Substitutions in a nanobody against a Pseudomonas DUF1652 protein

The target was a DUF1652 domain-containing protein from Pseudomonas.

Target sequence: MFLSALELRNIVESSFLPKRCQCTLSPDLSMTVKVYSDNETDHLDLCVTGIDAHRLNGCREINHLIAELRTDLEHKTHSQLLSPKSKAH

Starting nanobody, numbered sequentially along the chain: QVQLQESGGGLVQAGGSLRLSCAASGIDSRRYSAAWYRQTPGKQRERIAIIYTNGDAEYVDSVKGRFTISRDDAKNTMYLQMNSLIPEDTAVYYCNLSRYFLKNGDGFWGRGTQVTVSS

In silico complex, binder last:
Amino acid sequence: MFLSALELRNIVESSFLPKRCQCTLSPDLSMTVKVYSDNETDHLDLCVTGIDAHRLNGCREINHLIAELRTDLEHKTHSQLLSPKSKAH
Amino acid sequence: QVQLQESGGGLVQAGGSLRLSCAASGIDSRRYSAAWYRQTPGKQRERIAIIYTNGDAEYVDSVKGRFTISRDDAKNTMYLQMNSLIPEDTAVYYCNLSRYFLKNGDGFWGRGTQVTVSS
């Protein structure tokens, strides 16, 4: 199954709702996924670059990617909860 | 520093079973796809099994139904249960942790363990 770049981006971005997610795809099919915090504008909970979109050629492959990113997001969130004090305002 | 250490290889008669283990240190293996590869002399290393972060497993046809990949996240260890072994399974077996979808995501490799299946 072949997806358009727009379809691929829509699937990835919608997979993280209600969190805002930005998925960008470069001409060399390198993909970047950014997932933003619910609680603060412009704070990133996750940023993964260098994803090889050539490997994303079916629903099964896309589901495996999304699961990997969700695992990263959950790990990042737990780490931030364990170290909340490092920021000053 | 990250290290992957395979164990459980050796010599076994055809029809027998082995369980390979891969212990990871210096890394949280839960964030990676885990895979087993094998290589025979003069051939390219081939991936024979992978387990993704969601727990799905995939196998090449030549081992499907005979081999089972699994992981124990609490022990930071992955396994390959090999049943109904045949001489064609003779190879060096490598474990791998990778970000499978990254362009440069080959990740980390073990040193390999020899499996030899005699007839």

All structures and binding outcomes described here came from computational prediction, and none was measured.

With D56E and R99P in place, the first design was predicted to bind worse than the starting nanobody. Binder D56 had hydrogen-bonded to target H64, and binder R99 had formed salt bridges with target E68 and D72. The variant could not be placed reliably. Proline cannot supply those bridges, a plausible cause, though D56E may have contributed. The start remained the running best.

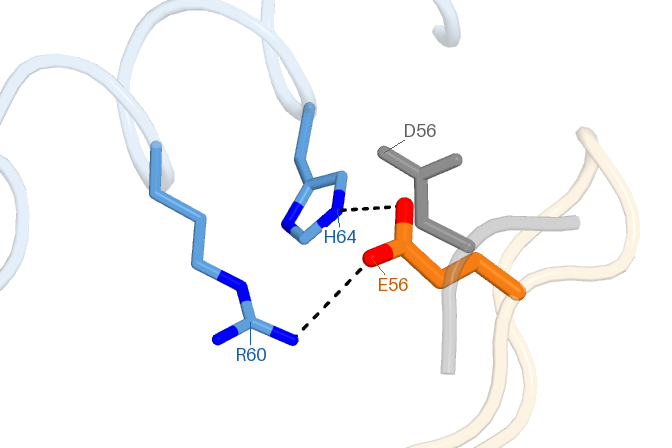
D56E near target R60 and H64, with the old side chain in gray, the new one in orange and target residues in blue. Dashes in these pictures mark polar contacts in a single prediction; the text follows the consensus of the predictions, so the two can differ.

Predicted binding after Y52L and F101I was weaker. Binder Y52 had rested against target H64, and binder F101 against target L56, H64 and L65. Smaller aliphatic side chains may have covered this surface less well, but there was no dependable pose to show it.

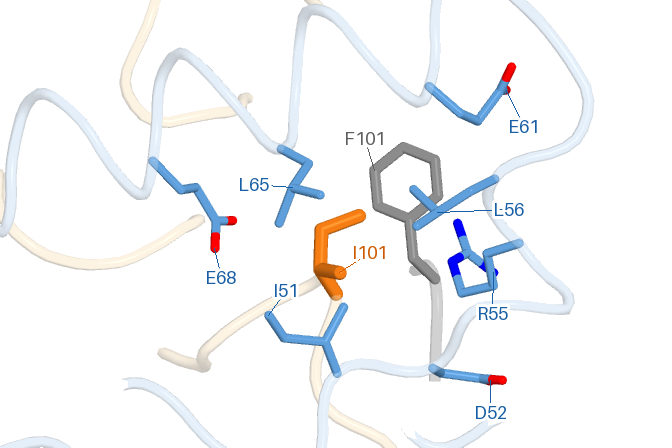
F101I among target I51, L56, E61 and L65.

The design carrying S33H and F101L was modelled as looser than the running best. Binder S33 had only grazed target E68, whereas binder F101 had packed extensively. Losing the ring was a likely cause, although the pose was uncertain and the substitutions were not separated.

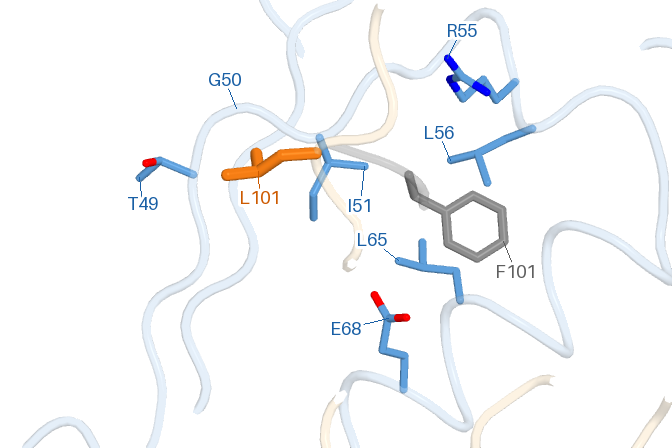
F101L, laid onto the earlier design's pose, near target I51, L56 and L65.

S33K was expected to leave binding about as it was. The lysine gained packing and a salt bridge with target E68, while binder R99 lost both with that residue. One positive side chain had apparently displaced another, and the substitution was not kept.

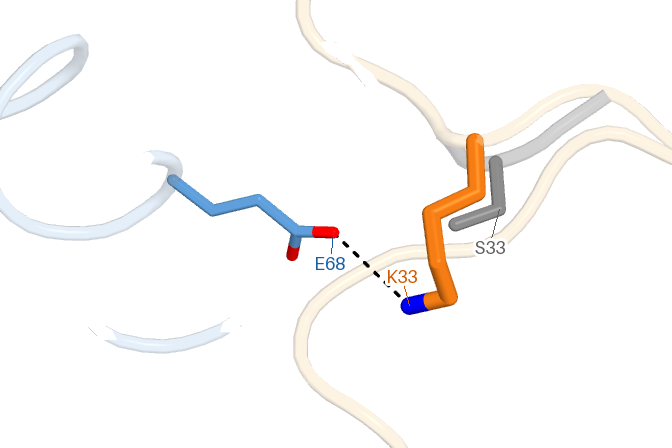
S33K beside target E68.

Computed affinity following Y100R turned out higher. In CDR3, the third binding loop, the tyrosine had packed against target R55, whereas the arginine hydrogen-bonded to it through the backbone. This did not explain why arginine should suit a positively charged neighbor, but Y100R was carried forward.

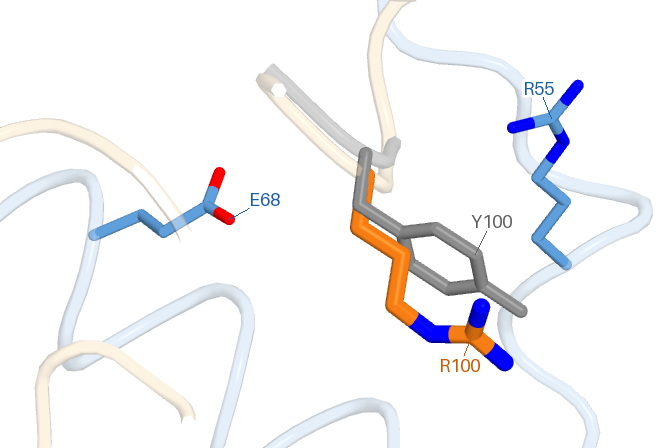
Y100R with target R55 and E68.

With R31N and F101N, the binder was predicted to bind worse. Position 31 in CDR1 lost its salt bridge to target D72. Binder N101 kept the backbone bond to target D52 and added a hydrogen bond to target E68, but no longer packed against L56, E61 or H64. The new bond seemed poor compensation for the combined losses.

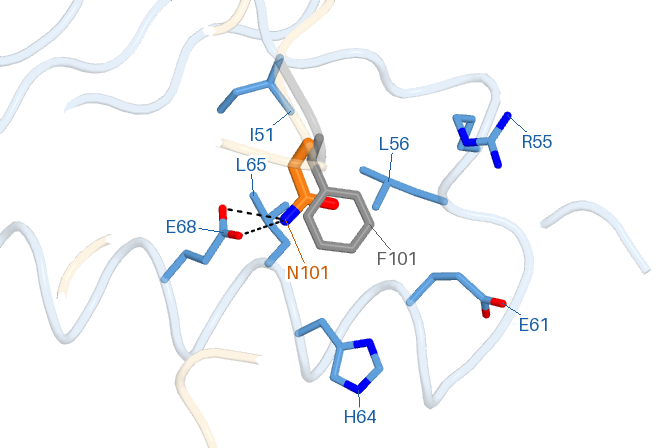
F101N among target L56, H64, L65 and E68.

Modelled binding after F101Y was much stronger. The tyrosine preserved the phenylalanine's contacts, added packing against target R55 and hydrogen-bonded to target H64. Binder D56 also gained a salt bridge to target R60. A ring tipped with a hydroxyl appeared well suited to a site lined with both leucines and polar residues, and F101Y joined Y100R in the running best.

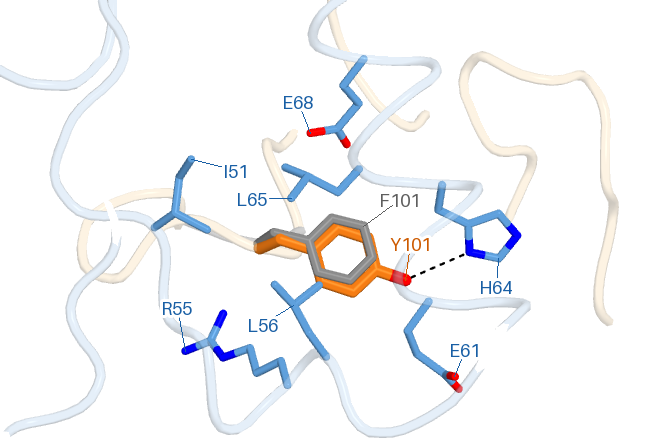
F101Y among target R55, L56, E61, H64 and L65.

R99N gave a binder predicted to be far looser than the running best. The arginine had bridged E68 and D72, one turn apart on a target helix. No reliable pose emerged, but short, neutral asparagine presumably lacked the reach and charge for this acidic pair.

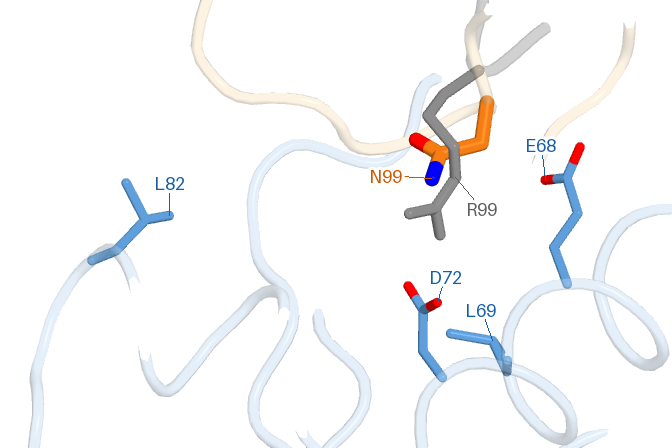
R99N near target E68, L69 and D72.

R31W was expected to weaken binding greatly. The tryptophan lay against target T71 and H75 and hydrogen-bonded to the latter, but gave up the salt bridge to target D72. Other losses included the bridge from binder D56 to target R60. Charge at position 31 seemed more valuable than added surface.

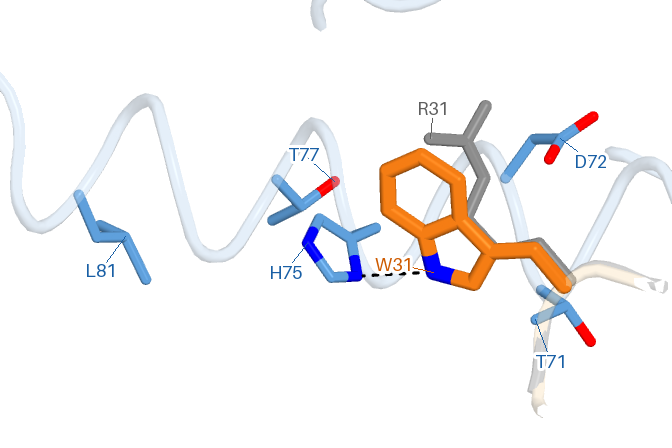
R31W beside target T71, D72 and H75.

Predicted affinity following T53N and Y101I was much lower. In CDR2, binder N53 still touched target E68 but lacked the threonine's hydrogen bond to its backbone. Binder I101 packed against target I51, L65 and E68, leaving R55, L56, E61 and H64. The missing ring and hydroxyl probably mattered, though either substitution could have been costly.

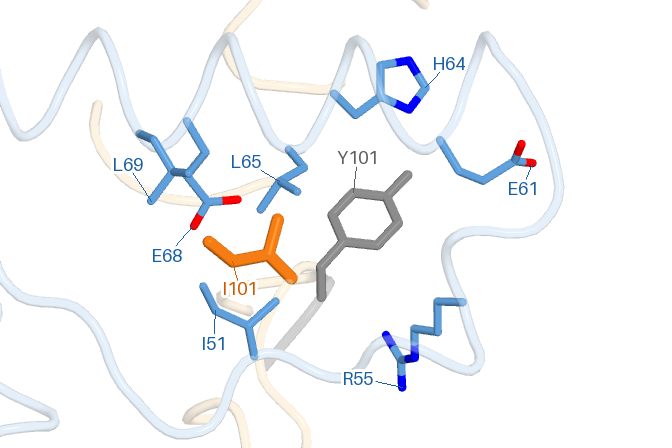
Y101I among target I51, H64, L65 and E68.

With R31D and T53H, the binder was modelled as binding far worse. The aspartate hydrogen-bonded to target H75 but put a negative charge near target D72, presumably turning attraction into repulsion. The histidine spread across target A67, E68 and T71 and lost the bond to the E68 backbone.

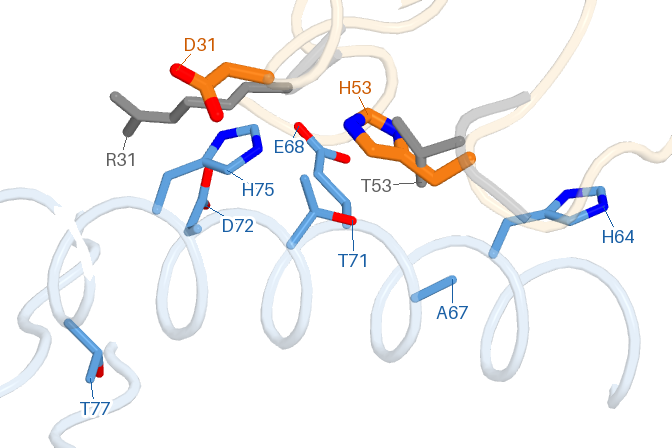
R31D and T53H near target A67, E68, T71, D72 and H75.

Computed binding after Y52F and Y101R was much weaker. The first substitution removed a hydroxyl from a ring touching target H64, and the second replaced a well-packed ring with a flexible, charged chain. The latter was the larger chemical change, but without a trustworthy pose the cause stayed open.

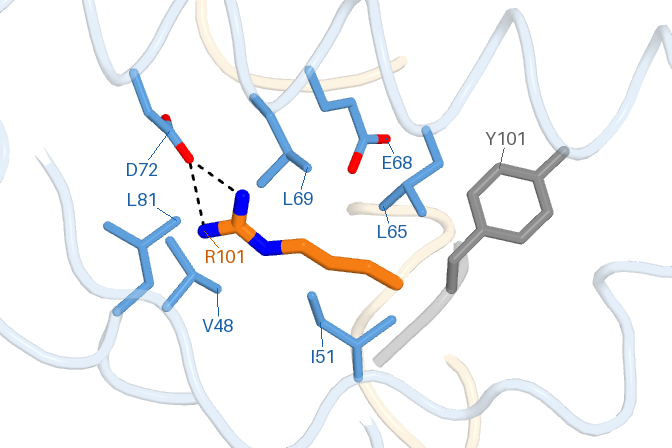
Y101R near target I51, L65, E68 and D72.

The design with A57T and E58D was predicted to be tighter than the running best. Binder A57 had made no steady contact, whereas T57 hydrogen-bonded through its backbone to target R60. Binder D58 retained the salt bridge to that arginine with a shorter side chain. Together they may have fitted CDR2 more closely around it, and both were kept.

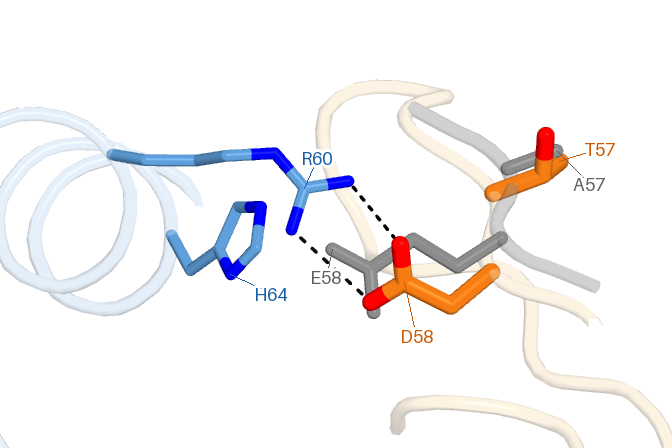
A57T and E58D with target R60 and H64.

N54D with Y101P was expected to weaken binding sharply. Binder N54 had only brushed target N63, H64 and A67. Proline at 101 offered neither an aromatic ring nor a backbone NH, so it may have disrupted both the packing and the pairing with target D52. The placement was too uncertain to confirm this.

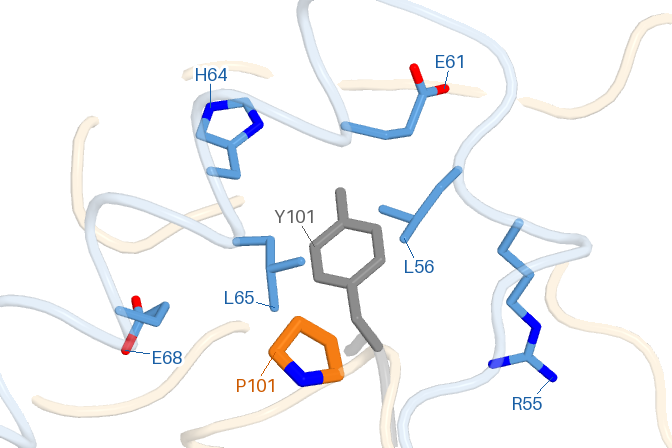
Y101P near target L56, E61, H64 and L65.

Modelled affinity following R31H and Y101R came out far lower. Binder H31 made a hydrogen bond to target D72 in place of the salt bridge. Binder R101 left the tyrosine's site and bonded to the backbone of target T49. The pose shifted and neighboring CDR3 residues lost contacts, suggesting that the tyrosine had helped anchor the loop.

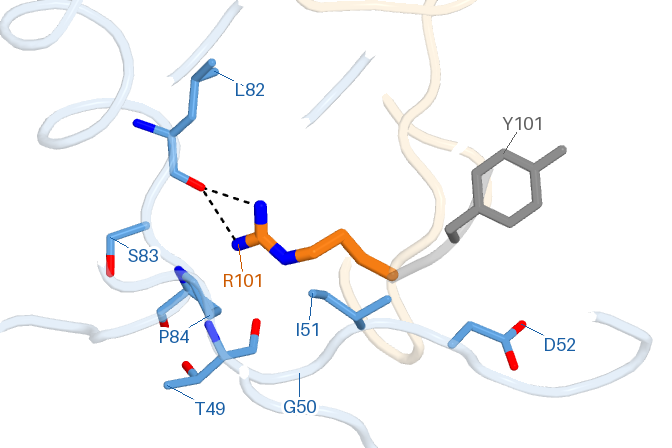
Y101R near target T49, G50, I51 and D52, with the old binder laid onto the new pose.

With R30D and T53V, the binder was predicted to bind better. Binder R30 had scarcely reached target T71, whereas D30 packed against and hydrogen-bonded to target H75, which the binder's D28 now also touched. The valine lost the bond to the target E68 backbone but packed against both A67 and E68, plausibly a good fit for its methyl groups. Neither substitution could be credited alone, and both were carried forward.

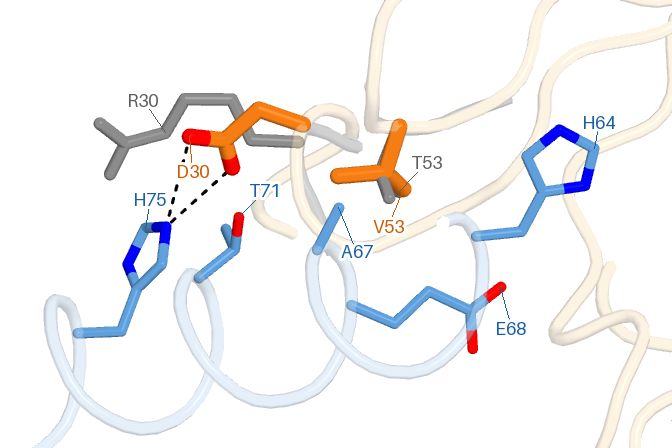
R30D and T53V near target A67, E68, T71 and H75.

Predicted binding after V53F was much weaker. The ring extended the valine's packing to target T71, but binder D28 and D30 lost contacts with target H75. Extra bulk may have levered CDR1 away from the helix.

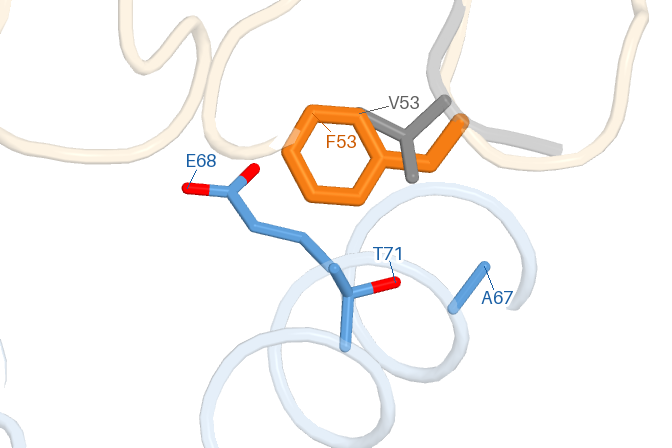
V53F beside target A67, E68 and T71.

Y101F left the binder looser than the running best in the prediction. The phenylalanine kept all the packing partners and the backbone bond to target D52, losing only the hydrogen bond to target H64. This reversal again pointed to a useful role for the hydroxyl.

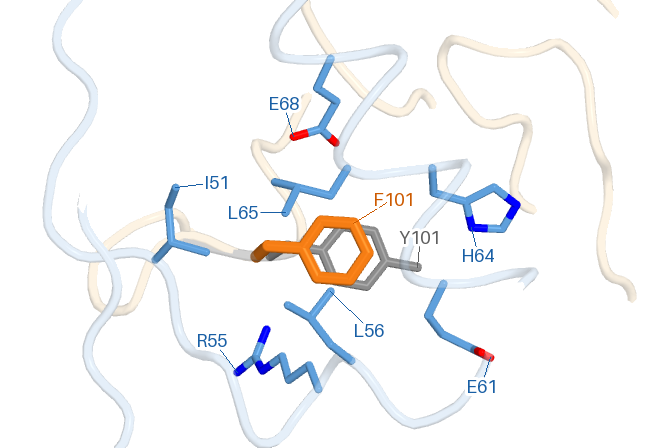
Y101F among target R55, L56, E61, H64 and L65.

D28S and Y52S in the binder were expected to weaken binding. S28 lost the aspartate's hydrogen bond to target H75 and hardly touched it. S52 still met target H64, though with a much smaller side chain, and binder R99 stopped packing against target E68. Either substitution could have been responsible, and neither was kept.

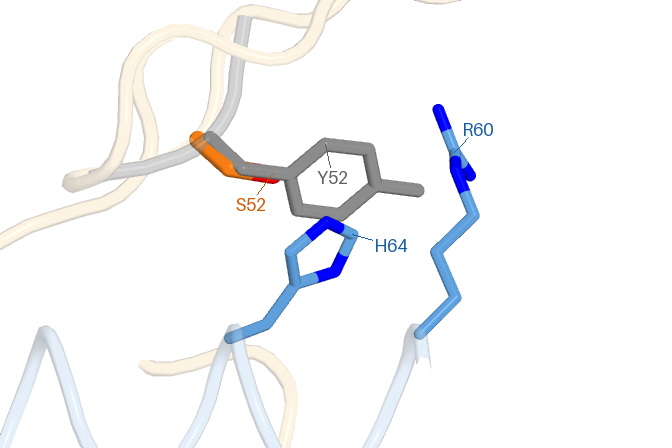
Y52S near target R60 and H64.

The best design overall combined R30D, T53V, A57T, E58D, Y100R and F101Y. It was predicted to bind far better than the start, with a confidently modelled interface.

Final sequence: QVQLQESGGGLVQAGGSLRLSCAASGIDSDRYSAAWYRQTPGKQRERIAIIYVNGDTDYVDSVKGRFTISRDDAKNTMYLQMNSLIPEDTAVYYCNLSRRYLKNGDGFWGRGTQVTVSS

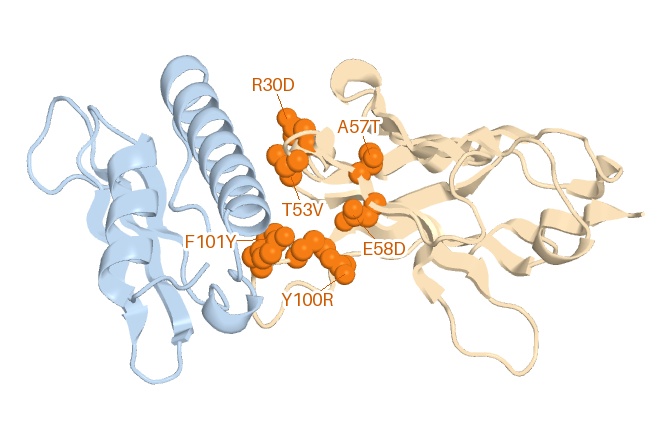
The final complex, with the target in pale blue, the binder in pale orange and side chains that differ from the start as orange spheres.

The predictions favored tyrosine at binder position 101, packed among target R55, L56, E61, H64 and L65 and hydrogen-bonded to H64. Phenylalanine was second best, and every design with a nonaromatic residue there fared worse, although each carried another substitution. Arginine was preferred to tyrosine at 100, while binder L102 and K103, never varied, lay along target residues 50 to 52.

Elsewhere, the predictions favored arginines at binder positions 31 and 99 facing the acidic patch of target E68 and D72, and aspartates at 56 and 58, flanking T57, facing target R60. The best design also held target H75 with aspartates at 28 and 30, covered target H64 with tyrosine at 52, and placed a compact valine at 53. The changes to avoid were removing the positive charge at 31 or 99, losing the ring at 101 and adding bulk at 53, even when the replacement made new contacts of its own.